Mutating a nanobody against a bacterial flagellar protein

The target is a flagellar protein from Bacilli, or possibly one domain of it: MNQLQTVFDITVEMKQILDKDISSNEREATIEQLNNLLLQREPFLEQLTPPFSEQEDLLGKKLVLLNQEVQHLMDQLFSTLKTEIKQMNRQKKSNKNYTNPYHNVHVMDGMYLDKKK

The starting nanobody, with residues numbered sequentially along the chain: QVQLVESGGGSVQAGGSLRLSCVASGDIRIIYTTGWFRQAPGKEREGVAALHLFLGARYYADSVKGRFTVSLDNAKNTVYLQMNSLKPEDTALYYCAASNNFGGDPLDRDDYDYWGQGTQVTVSA

Co-folded model of the target and the binder:
């Protein structure tokens, strides 16, 4: 199994987590789980070096699309969490300082790889 | 189809700097690698620098390593080539290119599908 397959499989796992209904009580735990998967994925990404085989080229294209879906779902989750934190701050605080675990995500819109940091 | 338009070429003395720009338009979602190539008169087009848009990896020809930097501004669909410490040997027509191959050789012109029309860089001694 090549490094690209491992990256793809971890990204599928992230998608499966994000596809579930995530209640407000589960959001912090879900974000932590996704962050751990990103940390697991990163070393395999760093080891990928072109050129790849034709089979790997096809898998890589699928991975780009899958990763775009994951990024979109992650953005929605963080937007919802920001709203919840604002509401909790008016009454009482709980874990009010979140960082987006996707902050070093690769740009997925074709020619884009710019990290917004 | 993908359209690529280069700009930023010109004349400069040896030791100088230039920044080339490449604006991409069209169906840019099918592009996985972008690169800069150059062609001097009587020579073949050669790879200079490239970015893999998903992996974030940058590749440079040995002749430009440490002097040239490739970068991306995704808000503007623009790829840049910063060229420092320019030498007369860097004189060439510079092309922006883009590839629909996820895994091709980033400095091999045969792995690139879309090409700009080129911008001239001239470095005088």
């Amino acid at each position: 199994m090549n490094q690209l397959q491992t990256v793809f499989d971890i990204t599928v796992e992230m998608k499966q987590i994000l596809d579930k209904d995530i209640s407000s009580n589960e959001r912090e735990a879900t974000i932590e789980q996704l962050n751990n998967l990103l940390l697991q994925r990163e070393p395999f990404l760093e080891q990928l070096t072109p050129p790849f085989s034709e089979q790997e080229d096809l898998l890589g294209k699928k991975l780009v699309l899958l990763n775009q879906e994951v990024q979109h779902l992650m953005d929605q989750l963080f937007s919802t969490l920001k709203t919840e934190i604002k509401q909790m701050n008016r009454q009482k605080k709980s874990n009010k300082n979140y960082t987006n675990p996707y902050h070093n995500v690769h740009v997925m819109d074709g020619m884009y790889l710019d990290k917004k940091k | 189809q993908v359209q690529l338009v280069e700009s930023g070429g010109g004349s400069v003395q040896a030791g100088g700097s230039l920044r080339l720009s490449c604006v991409a338009s069209g169906d840019i979602r099918i592009i996985y690698t972008t690169g800069w190539f150059r062609q001097a008169p009587g020579k073949e087009r050669e790879g200079v620098a490239a970015l893999h848009l998903f992996l974030g990896a940058r590749y440079y020809a040995d002749s430009v390593k440490g002097r040239f930097t490739v970068s991306l501004d995704n808000a503007k669909n623009t790829v840049y080539l910063q060229m420092n410490s320019l030498k007369p040997e860097d004189t060439a027509l510079y092309y922006c290119a883009a590839s629909n191959n996820f895994g091709g050789d980033p400095l091999d012109r045969d792995d690139y599908d879309y090409w700009g029309q080129g911008t001239q860089v001239t470095v005088s001694a």

Every structure and outcome described here is a computational prediction, and none has been measured.

The variant T33I/A57I is predicted to be deleterious relative to the starting design, which is the initial reference. Position 33 in CDR1 has no steady contact with the target as either threonine or isoleucine. In CDR2, I57 only grazes target L48, while nearby binder F54 loses its packing against target L45. The added bulk may disturb the loop without finding a useful surface. Neither mutation is kept.

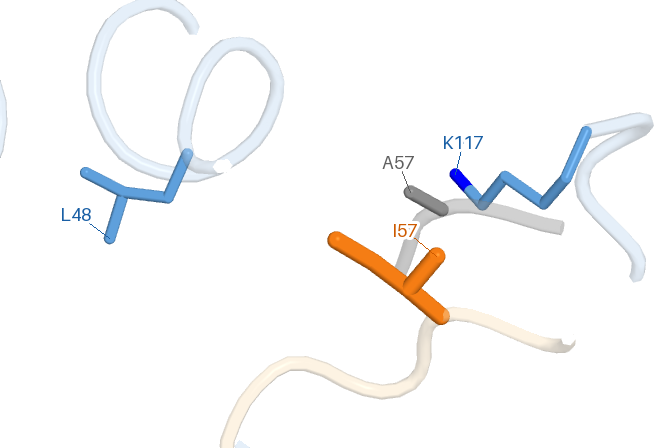
A57I near target L48 and K117, with the old side chain in gray, the new one in orange and target residues in blue. Each close-up shows one of several predicted models, with close polar atoms joined by dashes; the description keeps to bonds found in a majority of the models.

N101S/P106V, both in CDR3, is expected to be a stronger binder. N101 hardly reaches target D57, whereas serine hydrogen-bonds to it, a hydroxyl being a good donor for a carboxylate. V106 packs against target P50, which the proline only brushed. The pose shifts, and binder G103 loses its backbone hydrogen bond to target D57. Either new contact could account for the gain, and the pair becomes the reference.

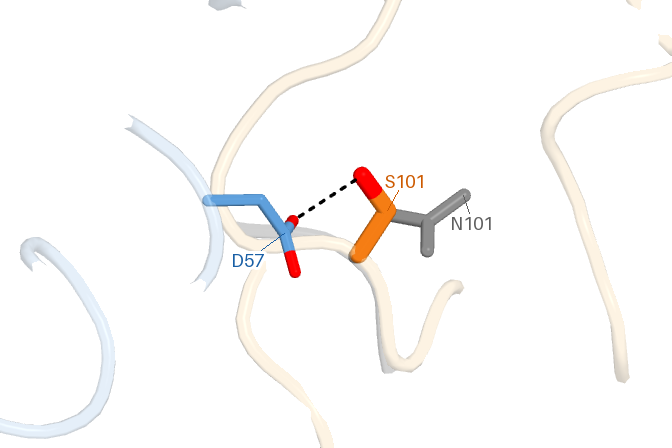
N101S beside target D57.

H52Y/F54D, in CDR2, is expected to hurt. Tyrosine packs against target F52, which histidine scarcely met. But F54 lay against L63, V64 and N67 on a target helix, and aspartate retains only V64. It gains a backbone hydrogen bond to target D114, at the price of bringing like charges together. In the shifted pose, binder L55 and Y59 find new contacts, while CDR3 loses hydrogen bonds to target D57 and K61. The reference stands.

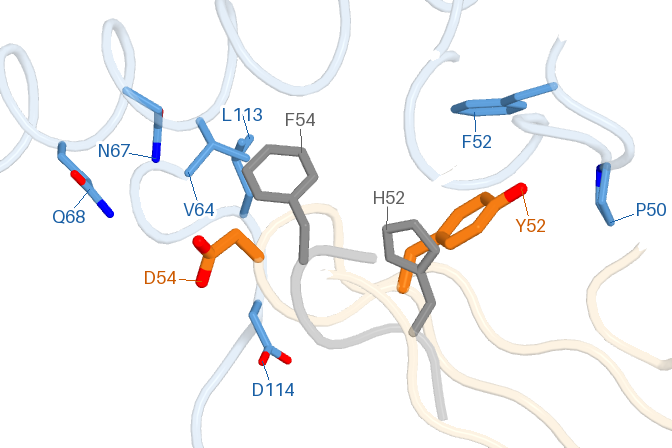
H52Y and F54D among target P50, F52, V64, N67 and D114.

For F54D/R58K, the predicted effect is neutral. The pose shifts so that D54 leaves the phenylalanine's site and meets target Q71, with a backbone hydrogen bond. K58 just brushes target K117. Binder L55 moves from target L48 and F52 onto L45 and L63, and binder Y32 gains target L65, although binder N100 loses a hydrogen bond to target K61. The new hydrophobic packing may compensate for the missing ring. With no net gain, the variant is set aside.

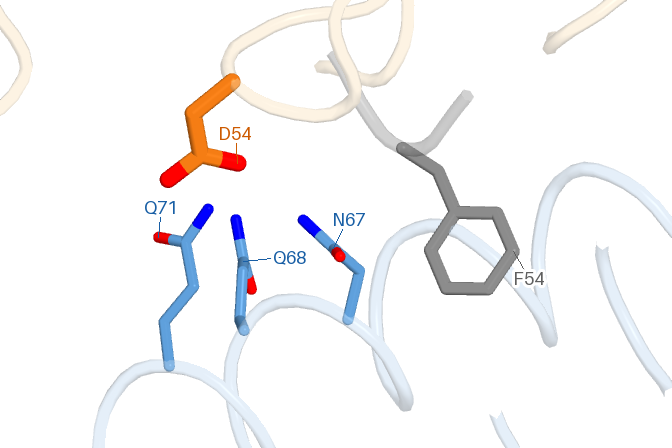
F54D near target N67, Q68 and Q71, with the old binder laid onto the new pose.

F54D/G104A is predicted to be strongly deleterious. No reliable pose emerges, so there are no new contacts to interpret. In the reference, CDR3 residue G104 lies lightly against target P50 and P51, while F54 covers a largely nonpolar patch. Putting a charge on that patch is a plausible cause, though this pair alone cannot separate the two mutations. It is discarded.

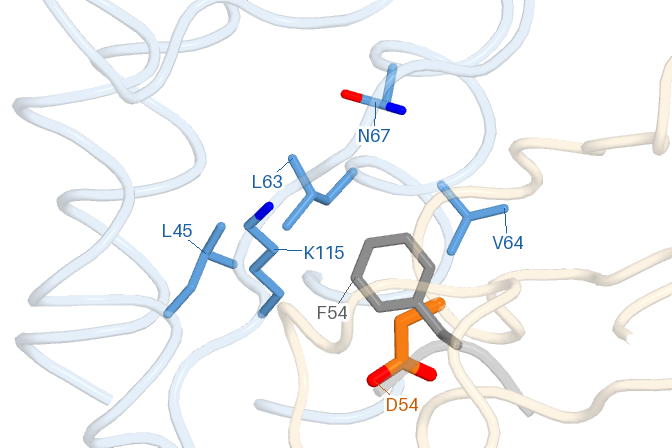
F54D with target L45, L63, V64 and N67.

G104A/D110N is predicted to be beneficial. Alanine touches target P50 and P51 as lightly as glycine did, and CDR3 position 110 stays clear of the target. The gains appear next door: binder G103 recovers its backbone hydrogen bond to target D57, and binder D105 packs against target P51. Alanine allows fewer backbone conformations than glycine and may steady the loop, though removing the charge at 110 could also contribute. This variant becomes the reference.

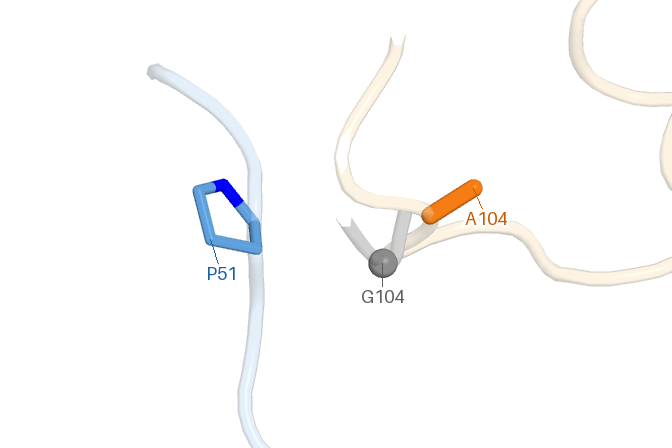
G104A beside target P51.

H52Y/A57I is expected to be a much weaker binder. Y52 packs against target P50, and I57 skims target L45 and L48. Meanwhile, binder V106 loses its own hold on that proline, and binder N100 loses a hydrogen bond to target K61. The tyrosine appears to take over a surface CDR3 was already using, so its new contact need not be a gain. The reference is unchanged.

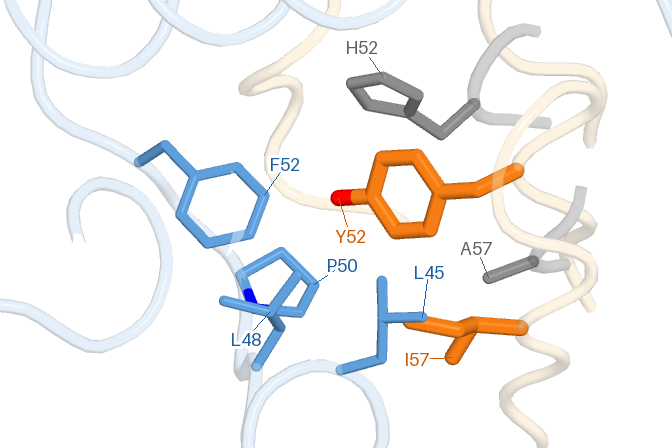
H52Y and A57I near target L45, L48, P50 and F52.

I30S/F54D is expected to hurt badly, and the complex cannot be placed with confidence. I30 in CDR1 has no steady target contact to lose, whereas F54 in the current reference packs against target L63, V64, N67 and M108. Loss of that ring is the more direct explanation, though serine might also alter the shape of CDR1. Both mutations are dropped.

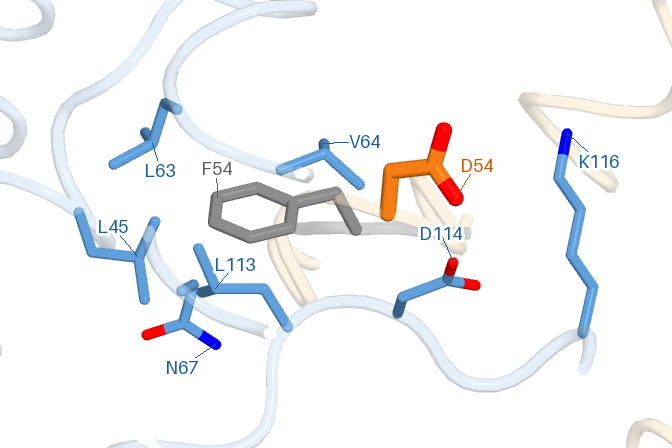
F54D with target L45, L63, V64, N67 and D114.

A strongly deleterious effect is predicted for F54D/A57I. Of the phenylalanine's partners, aspartate keeps only target V64. The pose shifts, and I57 packs against target L48 while binder L55 lets go of it. Binder F102 gains target K61, but binder Y32 loses both K61 and V64. Here the rearrangement seems to trade contacts around without replacing the ring's packing, and the variant is not kept.

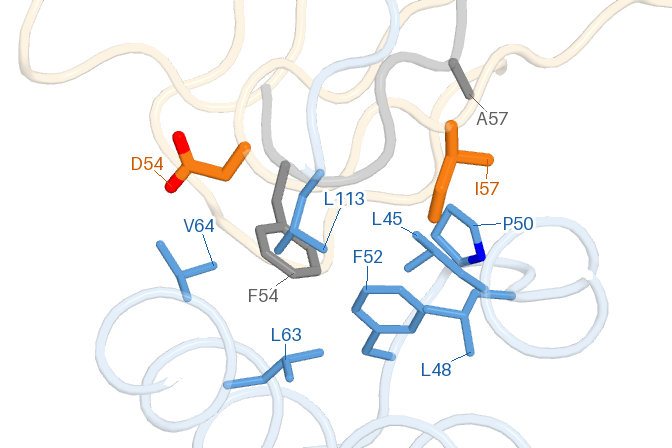
F54D and A57I among target L45, L48, F52, L63 and V64.

R58T/V106H is predicted to bind much more weakly. Position 58 in CDR2 has no steady target contact before or after. Valine packed against target P50, but the larger, more polar histidine only glances off it. Binder L55 picks up that proline as binder Y59 loses it, and binder F102 loses target L4. A compact nonpolar side chain probably fits the proline ring better, although R58T may share the blame. The reference stays.

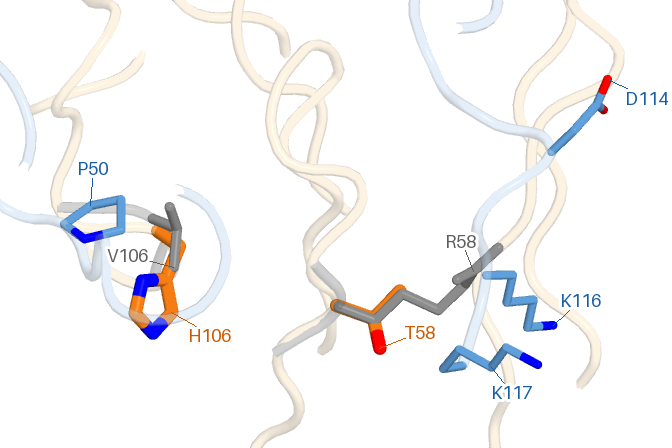
R58T and V106H with target P50, D114, K116 and K117.

H52Y/R58K is also expected to be a far weaker binder. Lysine preserves the positive charge and makes no steady contact. Y52 again settles on target P50, and binder V106 again comes off it. As the pose shifts, binder F54 loses target N67 and binder G103 loses its hydrogen bond to target D57. Because R58K appeared in a neutral variant, crowding by tyrosine is the likelier cause. Neither is carried forward.

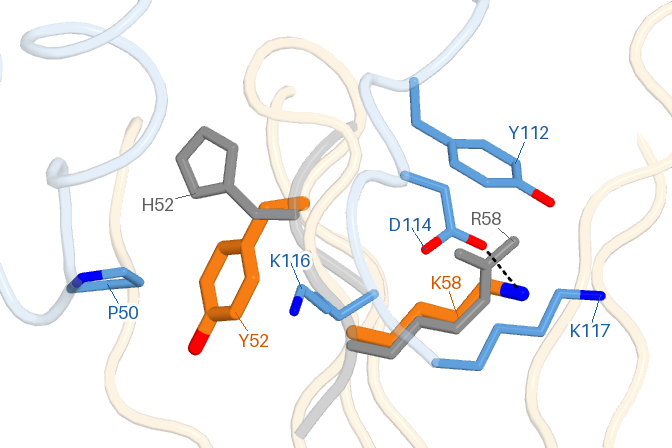
H52Y and R58K with target P50, Y112, D114 and K117.

H52Y/R109P is predicted to be highly deleterious, with no dependable model of the complex. R109 in CDR3 has no steady target contact, but proline restricts the backbone and removes an amide hydrogen, which could reshape the loop. Tyrosine at 52 has accompanied a loss each time as well, so either mutation could be responsible. The pair is rejected.

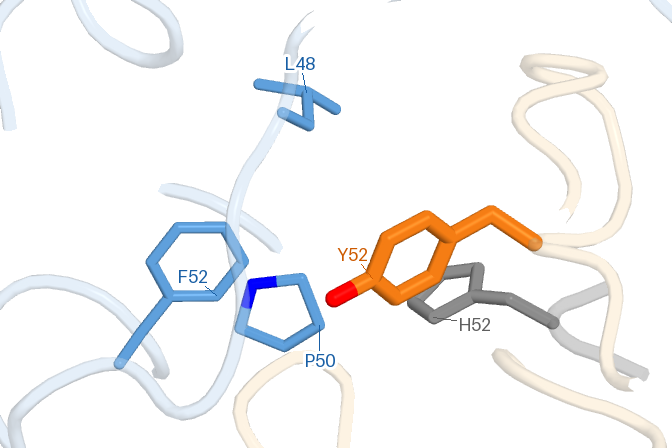
H52Y near target L48, P50 and F52.

F54I/Y59P is expected to hurt severely. No convincing pose is found after this removal of two CDR2 aromatics, F54 from the target helix and Y59 from target P50. Isoleucine is hydrophobic but cannot reproduce a flat ring, and proline may distort the strand leaving CDR2. The result therefore does not establish whether isoleucine alone would serve at 54. The reference is retained.

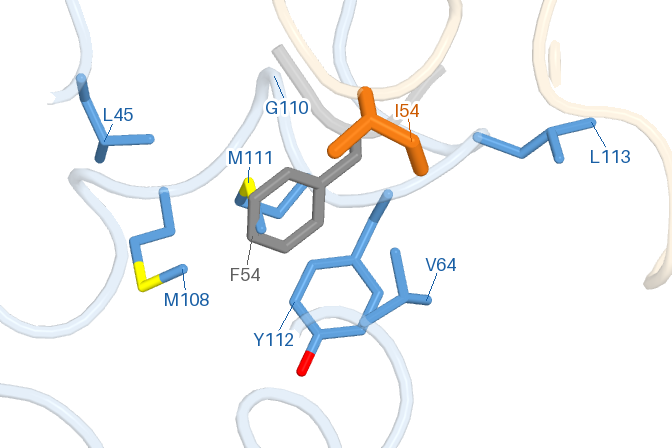
F54I among target L45, V64, M108 and Y112.

For H52N/R58D, the prediction is much weaker binding. Asparagine keeps the histidine's faint touch on target P50 but not the one on L113, and D58 has no steady contact. These small differences do not explain so large a loss. The charge reversal, or a change in how CDR2 is supported, might matter. Since asparagine is small, bulk cannot explain every loss involving position 52. This variant is dropped too.

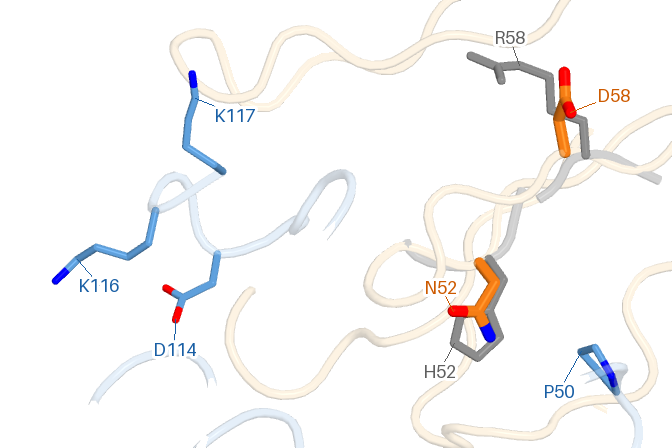
H52N and R58D with target P50, D114, K116 and K117.

F102N/D105T is predicted to be very deleterious, and yields no trustworthy pose. In the reference, binder F102 nestles among target L4, F52, D57, G60 and V64, with its backbone hydrogen-bonded to D57, while binder D105 rests on target P51. A small polar amide is a poor substitute for a ring in this largely hydrophobic pocket. That probably dominates, though D105T is not tested alone. The reference holds.

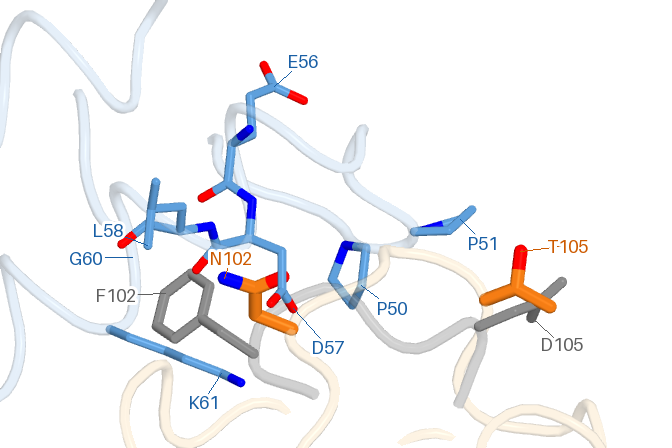
F102N and D105T near target P51, D57, G60 and K61, with the variant laid onto the earlier design's pose.

L53V/G56I, in CDR2, is expected to be a weaker binder. Leucine packs against target Y112, which the shorter valine hardly reaches. Isoleucine at 56 makes no steady contact, giving up even the glycine's light touch on target L113. Lost reach may be the cause, or a branched residue may strain a turn that suits glycine. Neither mutation is adopted.

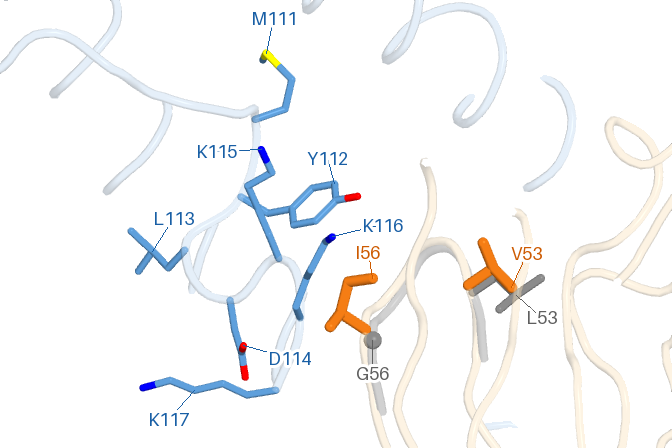
L53V and G56I beside target M111, Y112 and L113.

I30L/A104G is predicted to be deleterious. Position 30 remains away from the target, and glycine brushes target P50 and P51 just as alanine did. Yet binder G103 loses its hydrogen bond to target D57, and binder D105 comes off target P51, undoing the contacts that arrived with G104A/D110N. Binder N100 also loses a hydrogen bond to target K61. This supports an indirect role for alanine in shaping CDR3, although I30L prevents a clean test. A104 stays.

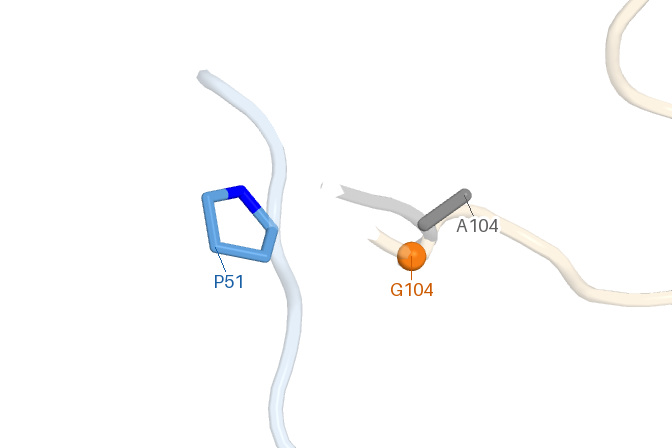
A104G beside target P51.

The best design overall carries N101S/G104A/P106V/D110N, all in CDR3. It is predicted to bind far better than the starting design, with moderate confidence in the modelled interface.

Its sequence is: QVQLVESGGGSVQAGGSLRLSCVASGDIRIIYTTGWFRQAPGKEREGVAALHLFLGARYYADSVKGRFTVSLDNAKNTVYLQMNSLKPEDTALYYCAASNSFGADVLDRNDYDYWGQGTQVTVSA

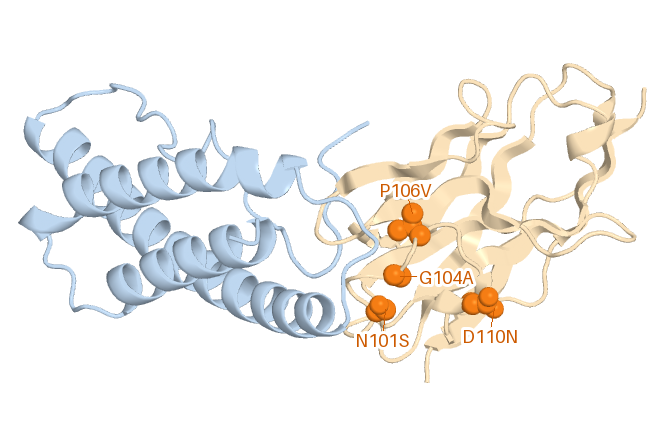
The whole final complex, with the target in pale blue, the binder in pale orange and side chains that differ from the start as orange spheres.

For this target, the predictions favor a binder with two aromatic anchors: F102 in the pocket lined by target L4, F52, G60 and V64, and F54 against target L63, V64, N67 and M108. Around them, binder Y32 covers target K61 and V64, and binder L55 covers target L48 and F52. Binder L53, with framework residues L72 and N74, meets target Y112. Target P50 appears best served by binder Y59 together with a compact hydrophobic residue such as valine at 106.

The favored polar contacts come mainly from CDR3. Binder N100 hydrogen-bonds to target K61, a small donor such as serine at 101 engages target D57, and the backbone at 102 and 103 bonds to target D57 and, from 103, to F52. Alanine at 104 seems to support this arrangement and the packing of binder D105 on target P51.

The predictions argue against polar or charged replacements for the anchors, with aspartate at 54 breaking even only once, in a shifted pose. They also disfavor replacing H52, adding bulk at 56, 57 or 106, shortening L53, and placing proline at 59 or 109. All these mutations were tried in pairs, so each individual warning is an inference. Across the variants, a new contact tends to be of little predicted value when it comes at the expense of packing or hydrogen bonds already in place.